Editing an antibody Fv against an Asp23/Gls24 family protein

The target is an envelope stress response protein of the Asp23/Gls24 family, from Actinomycetes. The site combines a helical face with a neighbouring stretch of strands and loops.

Target sequence: MPEPRAQFELEVSHAHAIAEAVQKLNGVAGLDGGRYGSVNLLFPGERVSGMRRPDPRDDRHLQINVRVDISAQPDLYRLAEEIRSTARKACTELDRVDVEFSDAVDGLSAAPSKD

The binder is an antibody Fv with a heavy chain (HC) and a light chain (LC).

Starting design: VH: EVQLVESGGGLVQPGGSLRLSCAASGFAFEVAVMNWVRQAPGKGLEWVGEIKDEANGYTTHYAESVKGRFTISRDDSKNSLYLQMNSLKTEDTAVYYCAREDDKYTHAVIRILGLDPWGQGTTVTVSS VL: DIVMTQTPLSLSVTPGQPASISCKSSQSLVNWSGYNVLNWVLQKPGQSPQRLIYEASTRDSGVPDRFSGSGSGTDFTLKISRVEAEDVGVYYCMQAYYYPTFGQGTKLEIK

Structure prediction before any mutation:
């Protein structure tokens, strides 16, 4: 029988480390917090945008919403794997990372003119 | 013109129940964490509880003094927040305010700014 | 729960004179990003509470610059440089770092 796993709580420092590392990847234009920042992680006194827990009771399962730069012509399958790997390196306690490409920009043509 | 308007207050006997409503307008209610705060006659402000937005599971938290007796709920399609108060006690007599947890979105961080705006309040009197 | 302690609980001030209110929290209110999650709230007679200051020192829109907030961590101060008749009411500090809690309030009156 495997031993019970140590408890893990996803802390604000983990969230910032993951966000910073993923945003440095080629083809990632940013994390997408959705309308009014509705995709976020809640912490005392602040929230970190562009990530959520699909199950609020499971701190080892994270979803990351990514704004992709299509001018880099990324292979989205490979980029998603790279994002998952990067997130798990930034927070080794994660079991599952879901990647959503929820927005796109063209860094070479024209930026979307939206508020 | 962000607005919060409470209603449903009144006179009720100890052990009774009452349901308060808070109608919201002028902001994206569906993404806001909402709070109830009360003020007994001649006393200070006391936080009652919160309900989180859908993305955070609609989870609720309550002050110890009301836990198990009060239930906060919301209907995002109606921009409405509710407080169901059961097993009311005389010490629940107060003006009840709804308040929005205010925030500011800045580069991957959402700063929690406190409570703003506050509603106008609705009065609950628990008396024999 | 984070305990908020205000002093004084009552303040009687001659119009045009300064006023100062102290607020202490039982733990630091500084979030990871470096901001104090501390409000000053005014409740004028017969009115609902109204936020004056957030993040310890930032005035809300429409709040006169005679109101200033200062402090960090656990010690905070609200100052009114020149008290006016319209400033009467009860002033509360509150924290929103965790579940909101309030000081007991400071009643400001004009002498």
């Amino acid at each position: 029988m495997p031993e019970p796993r140590a408890q893990f709580e996803l802390e604000v420092s983990h969230a910032h480390a993951i966000a910073e590392a993923v945003q440095k990847l080629n083809g990632v234009a940013g994390l997408d917090g959705g309308r009014y920042g509705s995709v976020n992680l809640l912490f005392p006194g602040e929230r970190v945008s562009g990530m959520r827990r699909p199950d609020p009771r499971d701190d080892r399962h994270l979803q990351i919403n990514v704004r992709v730069d299509i001018s880099a012509q990324p292979d989205l399958y490979r980029l998603a794997e790279e994002i998952r790997s990067t997130a798990r390196k930034a927070c080794t306690e994660l079991d599952r990372v879901d990647v959503e490409f929820s927005d796109a920009v063209d860094g070479l043509s024209a930026a979307p003119s939206k508020d | 013109e962000v607005q919060l308007v409470e209603s449903g207050g009144g006179l009720v006997q100890p052990g009774g129940s009452l349901r308060l409503s808070c109608a919201a307008s002028g902001f994206a209610f569906e993404v806001a964490v909402m709070n109830w705060v009360r003020q007994a006659p001649g006393k200070g402000l006391e936080w009652v509880g919160e309900i989180k937005d859908e993305a955070n599971g609609y989870t609720t938290h309550y002050a110890e003094s009301v836990k198990g007796r009060f239930t906060i709920s919301r209907d995002d399609s109606k921009n409405s927040l509710y407080l169901q108060m059961n097993s009311l006690k005389t010490e629940d007599t107060a003006v009840y305010y709804c308040a929005r947890e205010d925030d500011k979105y800045t580069h991957a961080v959402i700063r929690i700014l406190g409570l703003d705006p506050w509603g106008q309040g609705t009065t609950v009197t628990v008396s024999s | 729960d984070i305990v908020m302690t205000q002093t004084p609980l009552s303040l009687s001030v001659t119009p045009g004179q300064p006023a100062s209110i102290s607020c202490k929290s039982s733990q630091s209110l500084v979030n990871w990003s470096g901001y104090n999650v501390l409000n000053w709230v005014l409740q004028k007679p017969g009115q609902s509470p109204q936020r004056l200051i957030y993040e310890a020192s930032t005035r809300d829109s429409g709040v006169p610059d005679r109101f200033s907030g200062s402090g960090s961590g656990t010690d905070f101060t609200l100052k009114i440089s020149r008290v006016e008749a319209e400033d009467v009411g009860v002033y509360y500090c509150m924290q929103a770092y965790y579940y909101p809690t309030f000081g007991q309030g400071t009643k400001l009156e004009i002498k």

All structures and outcomes here are computed by a predictive model, not measured. Numbering runs sequentially along each chain and follows no antibody scheme. Binder residues carry HC or LC, and residues without either label belong to the target.

The helical face presents V12, S13, H16, A19, E20 and Q23. A loop spans Y36 to S38, and a turn at P44 and G45 links a strand bearing N40 and L42 to another running from E46 to S49. The binder's CDR-H3 lies along that second strand, where HC A108, HC I110 and HC I112 make backbone hydrogen bonds with S49, R47 and G45, respectively. Each step edits the template, meaning the best design so far, and is judged against it.

Step 1, HC A108->W, is predicted to be helpful. The alanine in CDR-H3 offers only its backbone hydrogen bond to S49. Tryptophan keeps that bond and reaches across to A19, E20 and Q23 on the helix, while HC V109 gains a contact with E46. The likely benefit is that a large ring covers surface that a methyl group cannot reach. The edit joins the template.

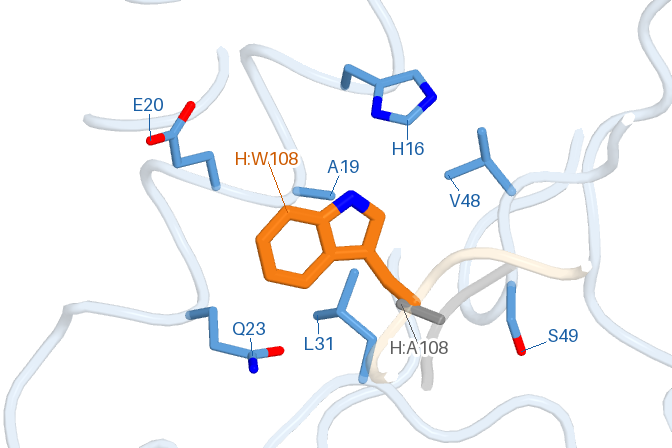
HC A108->W, with the old side chain in gray, the new one in orange, and target residues including A19, E20, Q23 and S49 in blue. Only one of the repeated predictions is pictured each time, with dashes for its possible hydrogen bonds; some don't hold up in repeat predictions, and the text doesn't count them.

Step 2, HC I112->V/LC W32->S, is predicted to destabilize the complex greatly. In the template, HC I112 rests against G45 and E46, and LC W32 in CDR-L1 covers V12, S13 and H16. Both replacements remove nonpolar bulk, which may loosen the fit at the turn and the helix. The variant cannot be placed reliably on the target, however, and neither edit can be blamed alone.

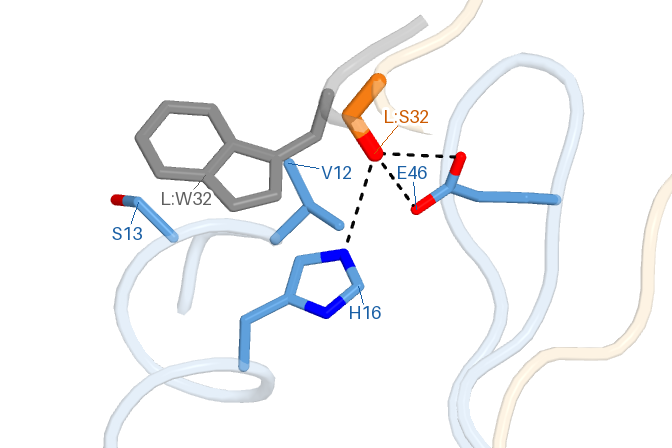
LC W32->S beside target V12, S13, H16 and E46.

In step 3, HC W108->F/LC Y97->V, the prediction is a very harmful change. Phenylalanine offers the helix a smaller ring than tryptophan. In CDR-L3, LC Y97 lies against P44 and bonds through its backbone to G45. Aromatic rings pack well on proline, so valine may be a poor substitute, but the modelled arrangement is too uncertain to show what is lost.

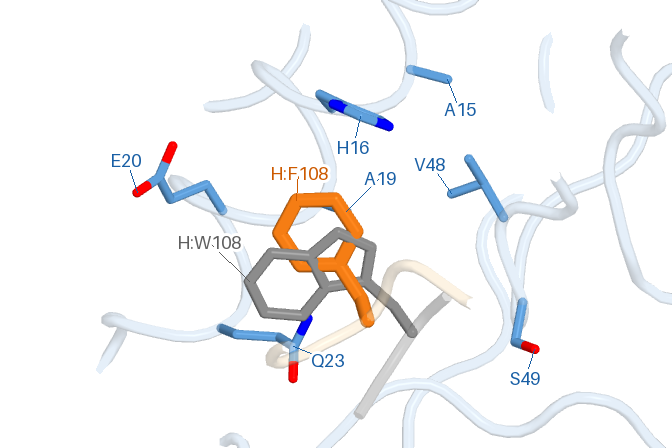
HC W108->F near target H16, A19, E20, Q23 and S49.

Step 4 makes the CDR-H2 edit HC N56->I, which is predicted to be harmless but no improvement. Either side chain touches L42, so extra hydrophobicity seems to buy little here. The variant also has HC K52 close to the similarly charged R47, which could offset a small gain. The template keeps asparagine.

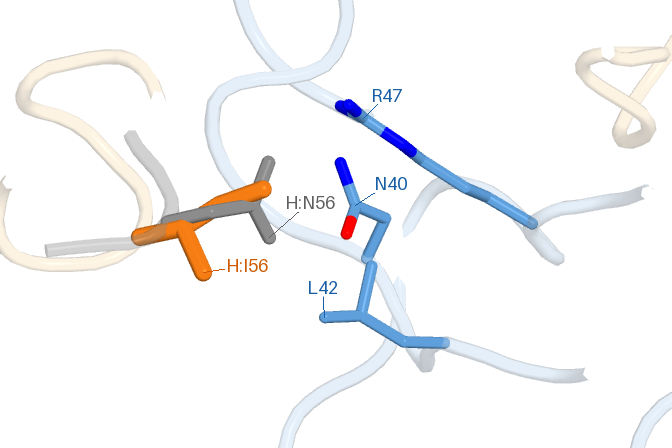
HC N56->I with target N40, L42 and R47.

Step 5, HC I112->H, is predicted to be severely harmful. Isoleucine fits against G45 and E46 while its backbone bonds to G45, whereas the histidine variant has no dependable binding geometry. A flat, polar ring probably suits this spot less well than a branched aliphatic group, and might disturb the backbone pairing too.

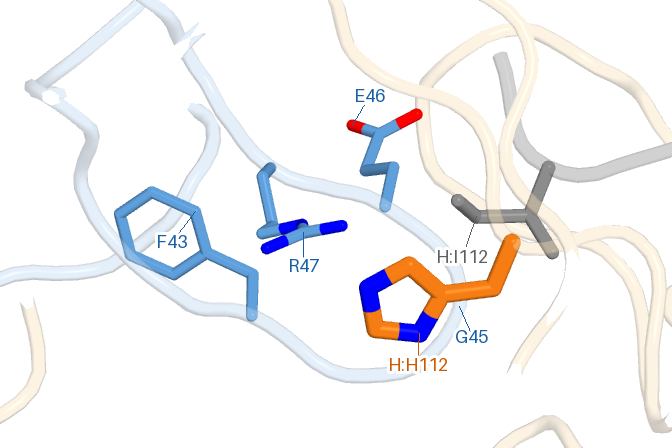
HC I112->H among target F43, G45, E46 and R47.

Step 6 combines HC R100->F/HC W108->P/LC Y97->T, and strong destabilization is predicted. HC R100 has no consistent target contact, though it could help shape CDR-H3. Proline at HC 108 removes the ring facing the helix and lacks the amide hydrogen used in strand pairing, while threonine at LC 97 removes the ring beside P44. Any of these could matter, and there is no trustworthy structure to distinguish them.

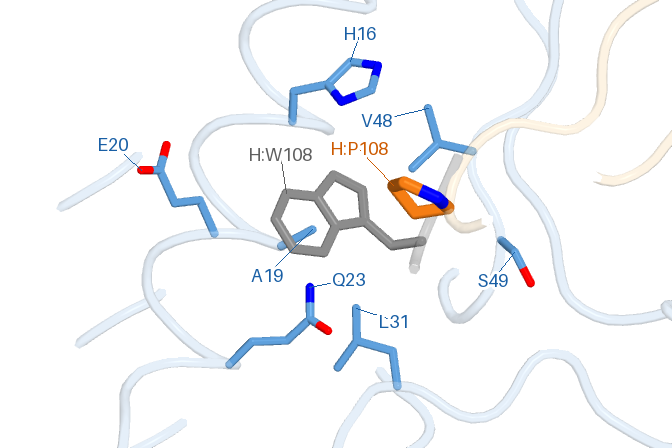
HC W108->P with target A19, E20, Q23, V48 and S49.

Step 7, HC W108->Y, is predicted to stabilize the complex. Tyrosine retains the backbone bond to S49 and the packing against A19 and E20. It gives up Q23, but touches H16 and V48 and forms hydrogen bonds to H16 and E20. This partly polar patch seems to suit a ring tipped with a hydroxyl, which can both donate and accept hydrogen bonds. HC Y108 is carried forward.

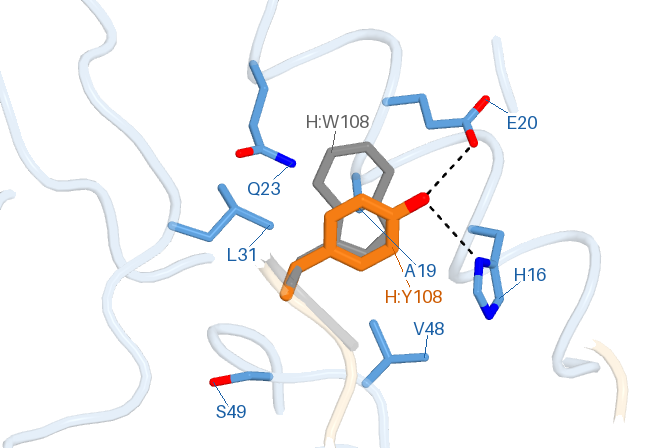
HC W108->Y beside target H16, A19, E20, V48 and S49.

With step 8, LC N31->H, the complex is predicted to become much less stable. This CDR-L1 asparagine sits against G45 and E46 and hydrogen bonds to the G45 backbone. Histidine can form hydrogen bonds too, but its ring may not reproduce the geometry of the small amide. The variant's placement is too doubtful to check this.

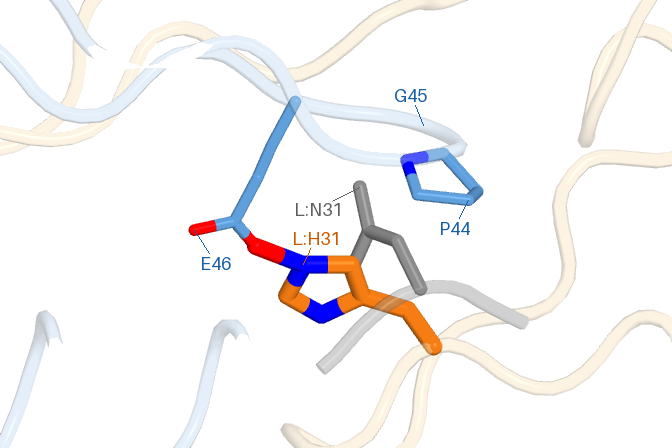
LC N31->H next to target P44, G45 and E46.

Step 9, LC N31->Y, is also predicted to be very harmful. Again no reliable arrangement emerges. Tyrosine carries its polar group much farther out than asparagine does, so it would plausibly miss the G45 backbone and crowd the turn. The template keeps LC N31.

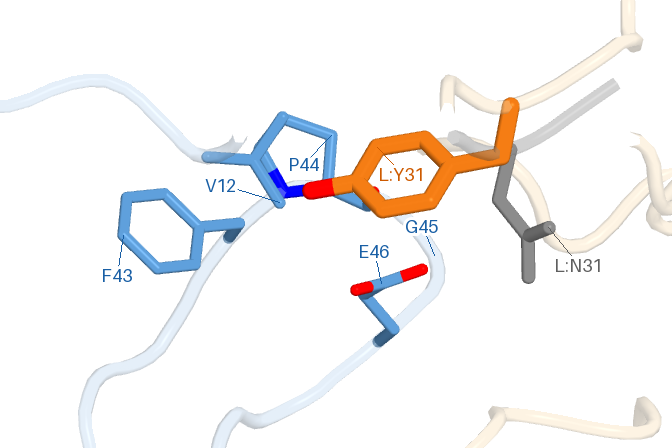
LC N31->Y with target V12, F43, P44, G45 and E46.

Step 10, HC H107->G/LC V37->T, is predicted to be helpful. The contacts do not explain why. HC 107 has no steady hold on the target before or after, threonine at LC 37 touches G45 as valine does, and HC Y105 loses some packing against S49. Glycine might let CDR-H3 bend more comfortably, but that is conjecture. Both edits enter the template.

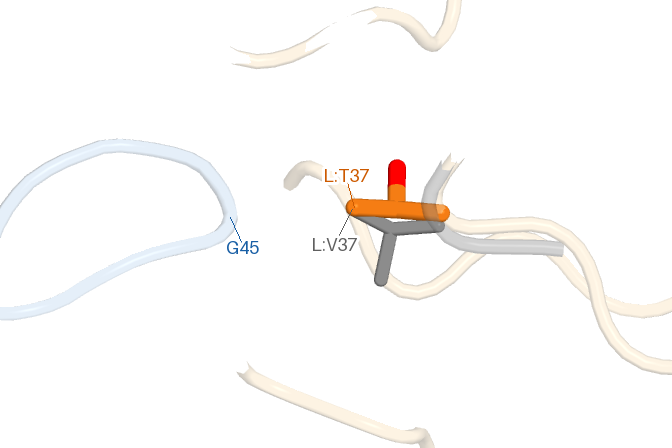
LC V37->T beside target G45.

For step 11, LC N31->I/LC W32->S, a large destabilization is predicted. Isoleucine still touches G45 and E46, but its side chain cannot hydrogen bond to G45. Serine keeps V12 and adds a bond to E46, yet leaves S13 and H16 uncovered. Also lost are the HC Y108 bond to H16 and two contacts with E46, from HC V109 and the LC S33 backbone. The original CDR-L1 pair thus appears to support its neighbours' contacts as well as its own.

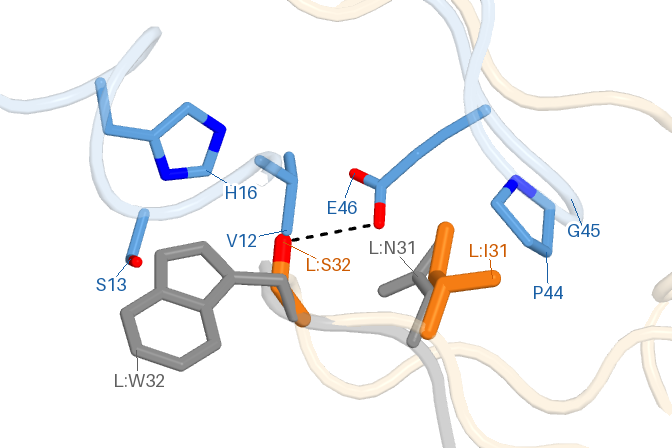
LC N31->I/LC W32->S with target V12, S13, H16, G45 and E46.

Step 12, HC N56->Q/HC Y108->G/LC N31->T, is predicted to be harmful. Glutamine preserves the contact with L42. Glycine keeps the backbone bond to S49 but forfeits everything the tyrosine side chain does at the helix. Threonine trades the bond to G45 for one to E46, and the LC W32 backbone loses its own bond to E46. The changes at HC 108 and LC 31 look the likelier causes, though their shares cannot be separated.

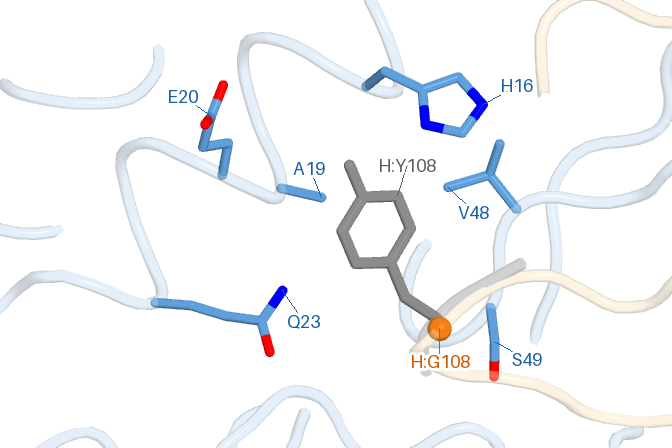
HC Y108->G near target H16, A19, E20, V48 and S49.

Step 13 brings HC Y105->Q/LC W32->S/LC S33->T, a set predicted to destabilize the complex. HC Y105 only grazes G37 and S49, whereas glutamine forms a hydrogen bond to S49. Serine at LC 32 again gains a bond to E46 while giving up S13 and H16, and threonine at LC 33 loses both of that position's bonds to E46. HC Y108 loses its bond to H16 and contact with V48, and HC V109 parts from E46. These losses apparently outweigh the new bonds.

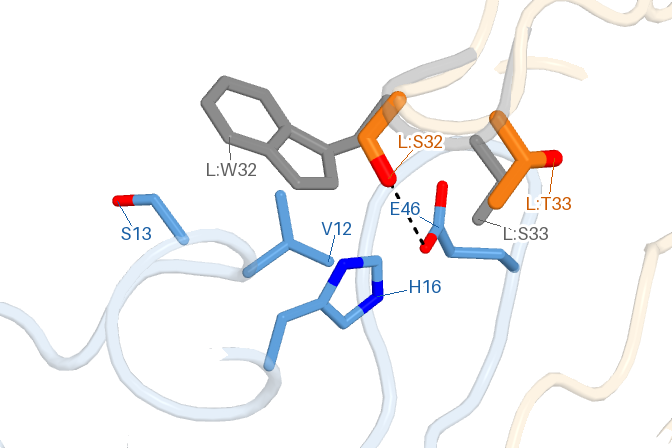
LC W32->S/LC S33->T beside target V12, S13, H16 and E46.

Step 14, HC Y105->H/LC A96->Y, is predicted to do considerable harm. Histidine merely brushes Y36 and G37, and LC 96 in CDR-L3 has only a faint contact with G45 either way. The clearer changes are nearby, where HC V109 and LC N31 lose their packing against E46, and LC T37 separates from G45. The bulky new tyrosine may displace the loops around the turn, although it is not tested alone.

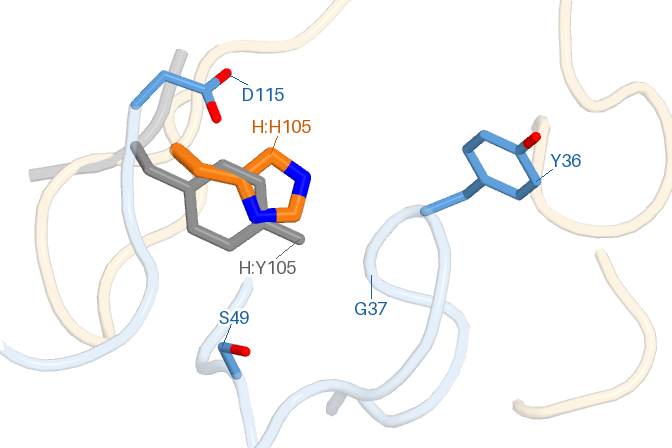
HC Y105->H with target Y36, G37 and S49.

Step 15, HC A28->I/HC Y105->Q/LC T37->V, is predicted to stabilize the complex. Isoleucine in CDR-H1 keeps the contact with Y36 and offers that ring more nonpolar surface. Glutamine again replaces a glancing contact with a hydrogen bond to S49, this time with LC W32 and LC S33 intact. LC 37 returns to valine and still touches G45, while HC Y108 loses its contact with V48. Both HC edits are plausible contributors, but no edit is isolated. All three are kept.

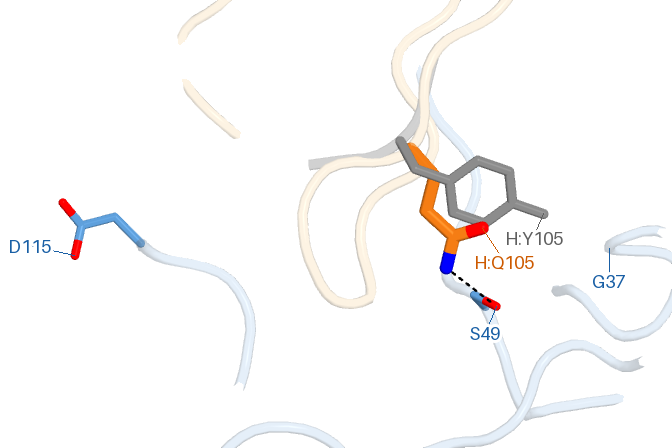
HC Y105->Q near target G37, S49 and D115.

The design from step 15 is the best overall, and its complex is predicted to be far more stable than the starting one, with a confidently modelled interface. It differs from the start by HC A28->I/HC Y105->Q/HC H107->G/HC A108->Y, and its LC is unchanged.

Final design: VH: EVQLVESGGGLVQPGGSLRLSCAASGFIFEVAVMNWVRQAPGKGLEWVGEIKDEANGYTTHYAESVKGRFTISRDDSKNSLYLQMNSLKTEDTAVYYCAREDDKQTGYVIRILGLDPWGQGTTVTVSS VL: DIVMTQTPLSLSVTPGQPASISCKSSQSLVNWSGYNVLNWVLQKPGQSPQRLIYEASTRDSGVPDRFSGSGSGTDFTLKISRVEAEDVGVYYCMQAYYYPTFGQGTKLEIK

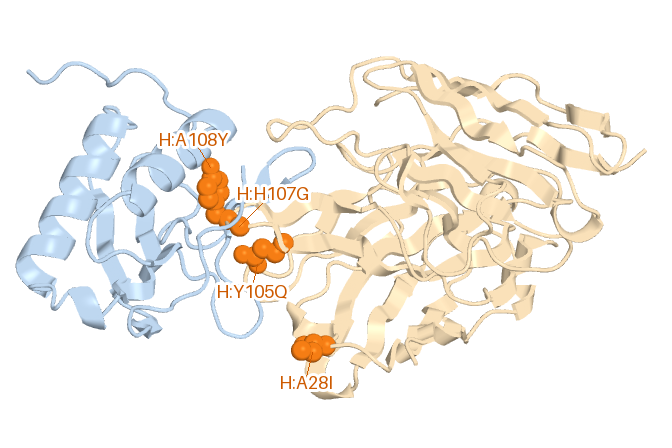
The whole final complex, with the target in pale blue, the binder in pale orange and the side chains that differ from the start as orange spheres.

Against this target, the predictions favor a CDR-H3 that pairs its backbone with G45, R47 and S49 while reaching the helix through an aromatic side chain at HC 108. Tyrosine does best of those tried, probably because it combines packing with hydrogen bonds to H16 and E20. HC E101 and HC D103 form salt bridges with R47, and HC I110 packs beside it, though none of these three is varied.

Around the turn and the adjoining helix, the favored residues are a branched, nonpolar isoleucine at HC 112, a compact amide at LC 31, a broad tryptophan at LC 32, a small hydroxyl-bearing serine at LC 33, and a tyrosine at LC 97 against P44. Single edits support the first two, while the rest depend on combined edits. So do the preferences for isoleucine at HC 28, glutamine at HC 105 and glycine at HC 107. HC 56 appears more tolerant. The predictions argue against histidine at HC 112, bulky rings at LC 31 and possibly LC 96, and stripping the aromatic side chains from HC 108, LC 32 or LC 97.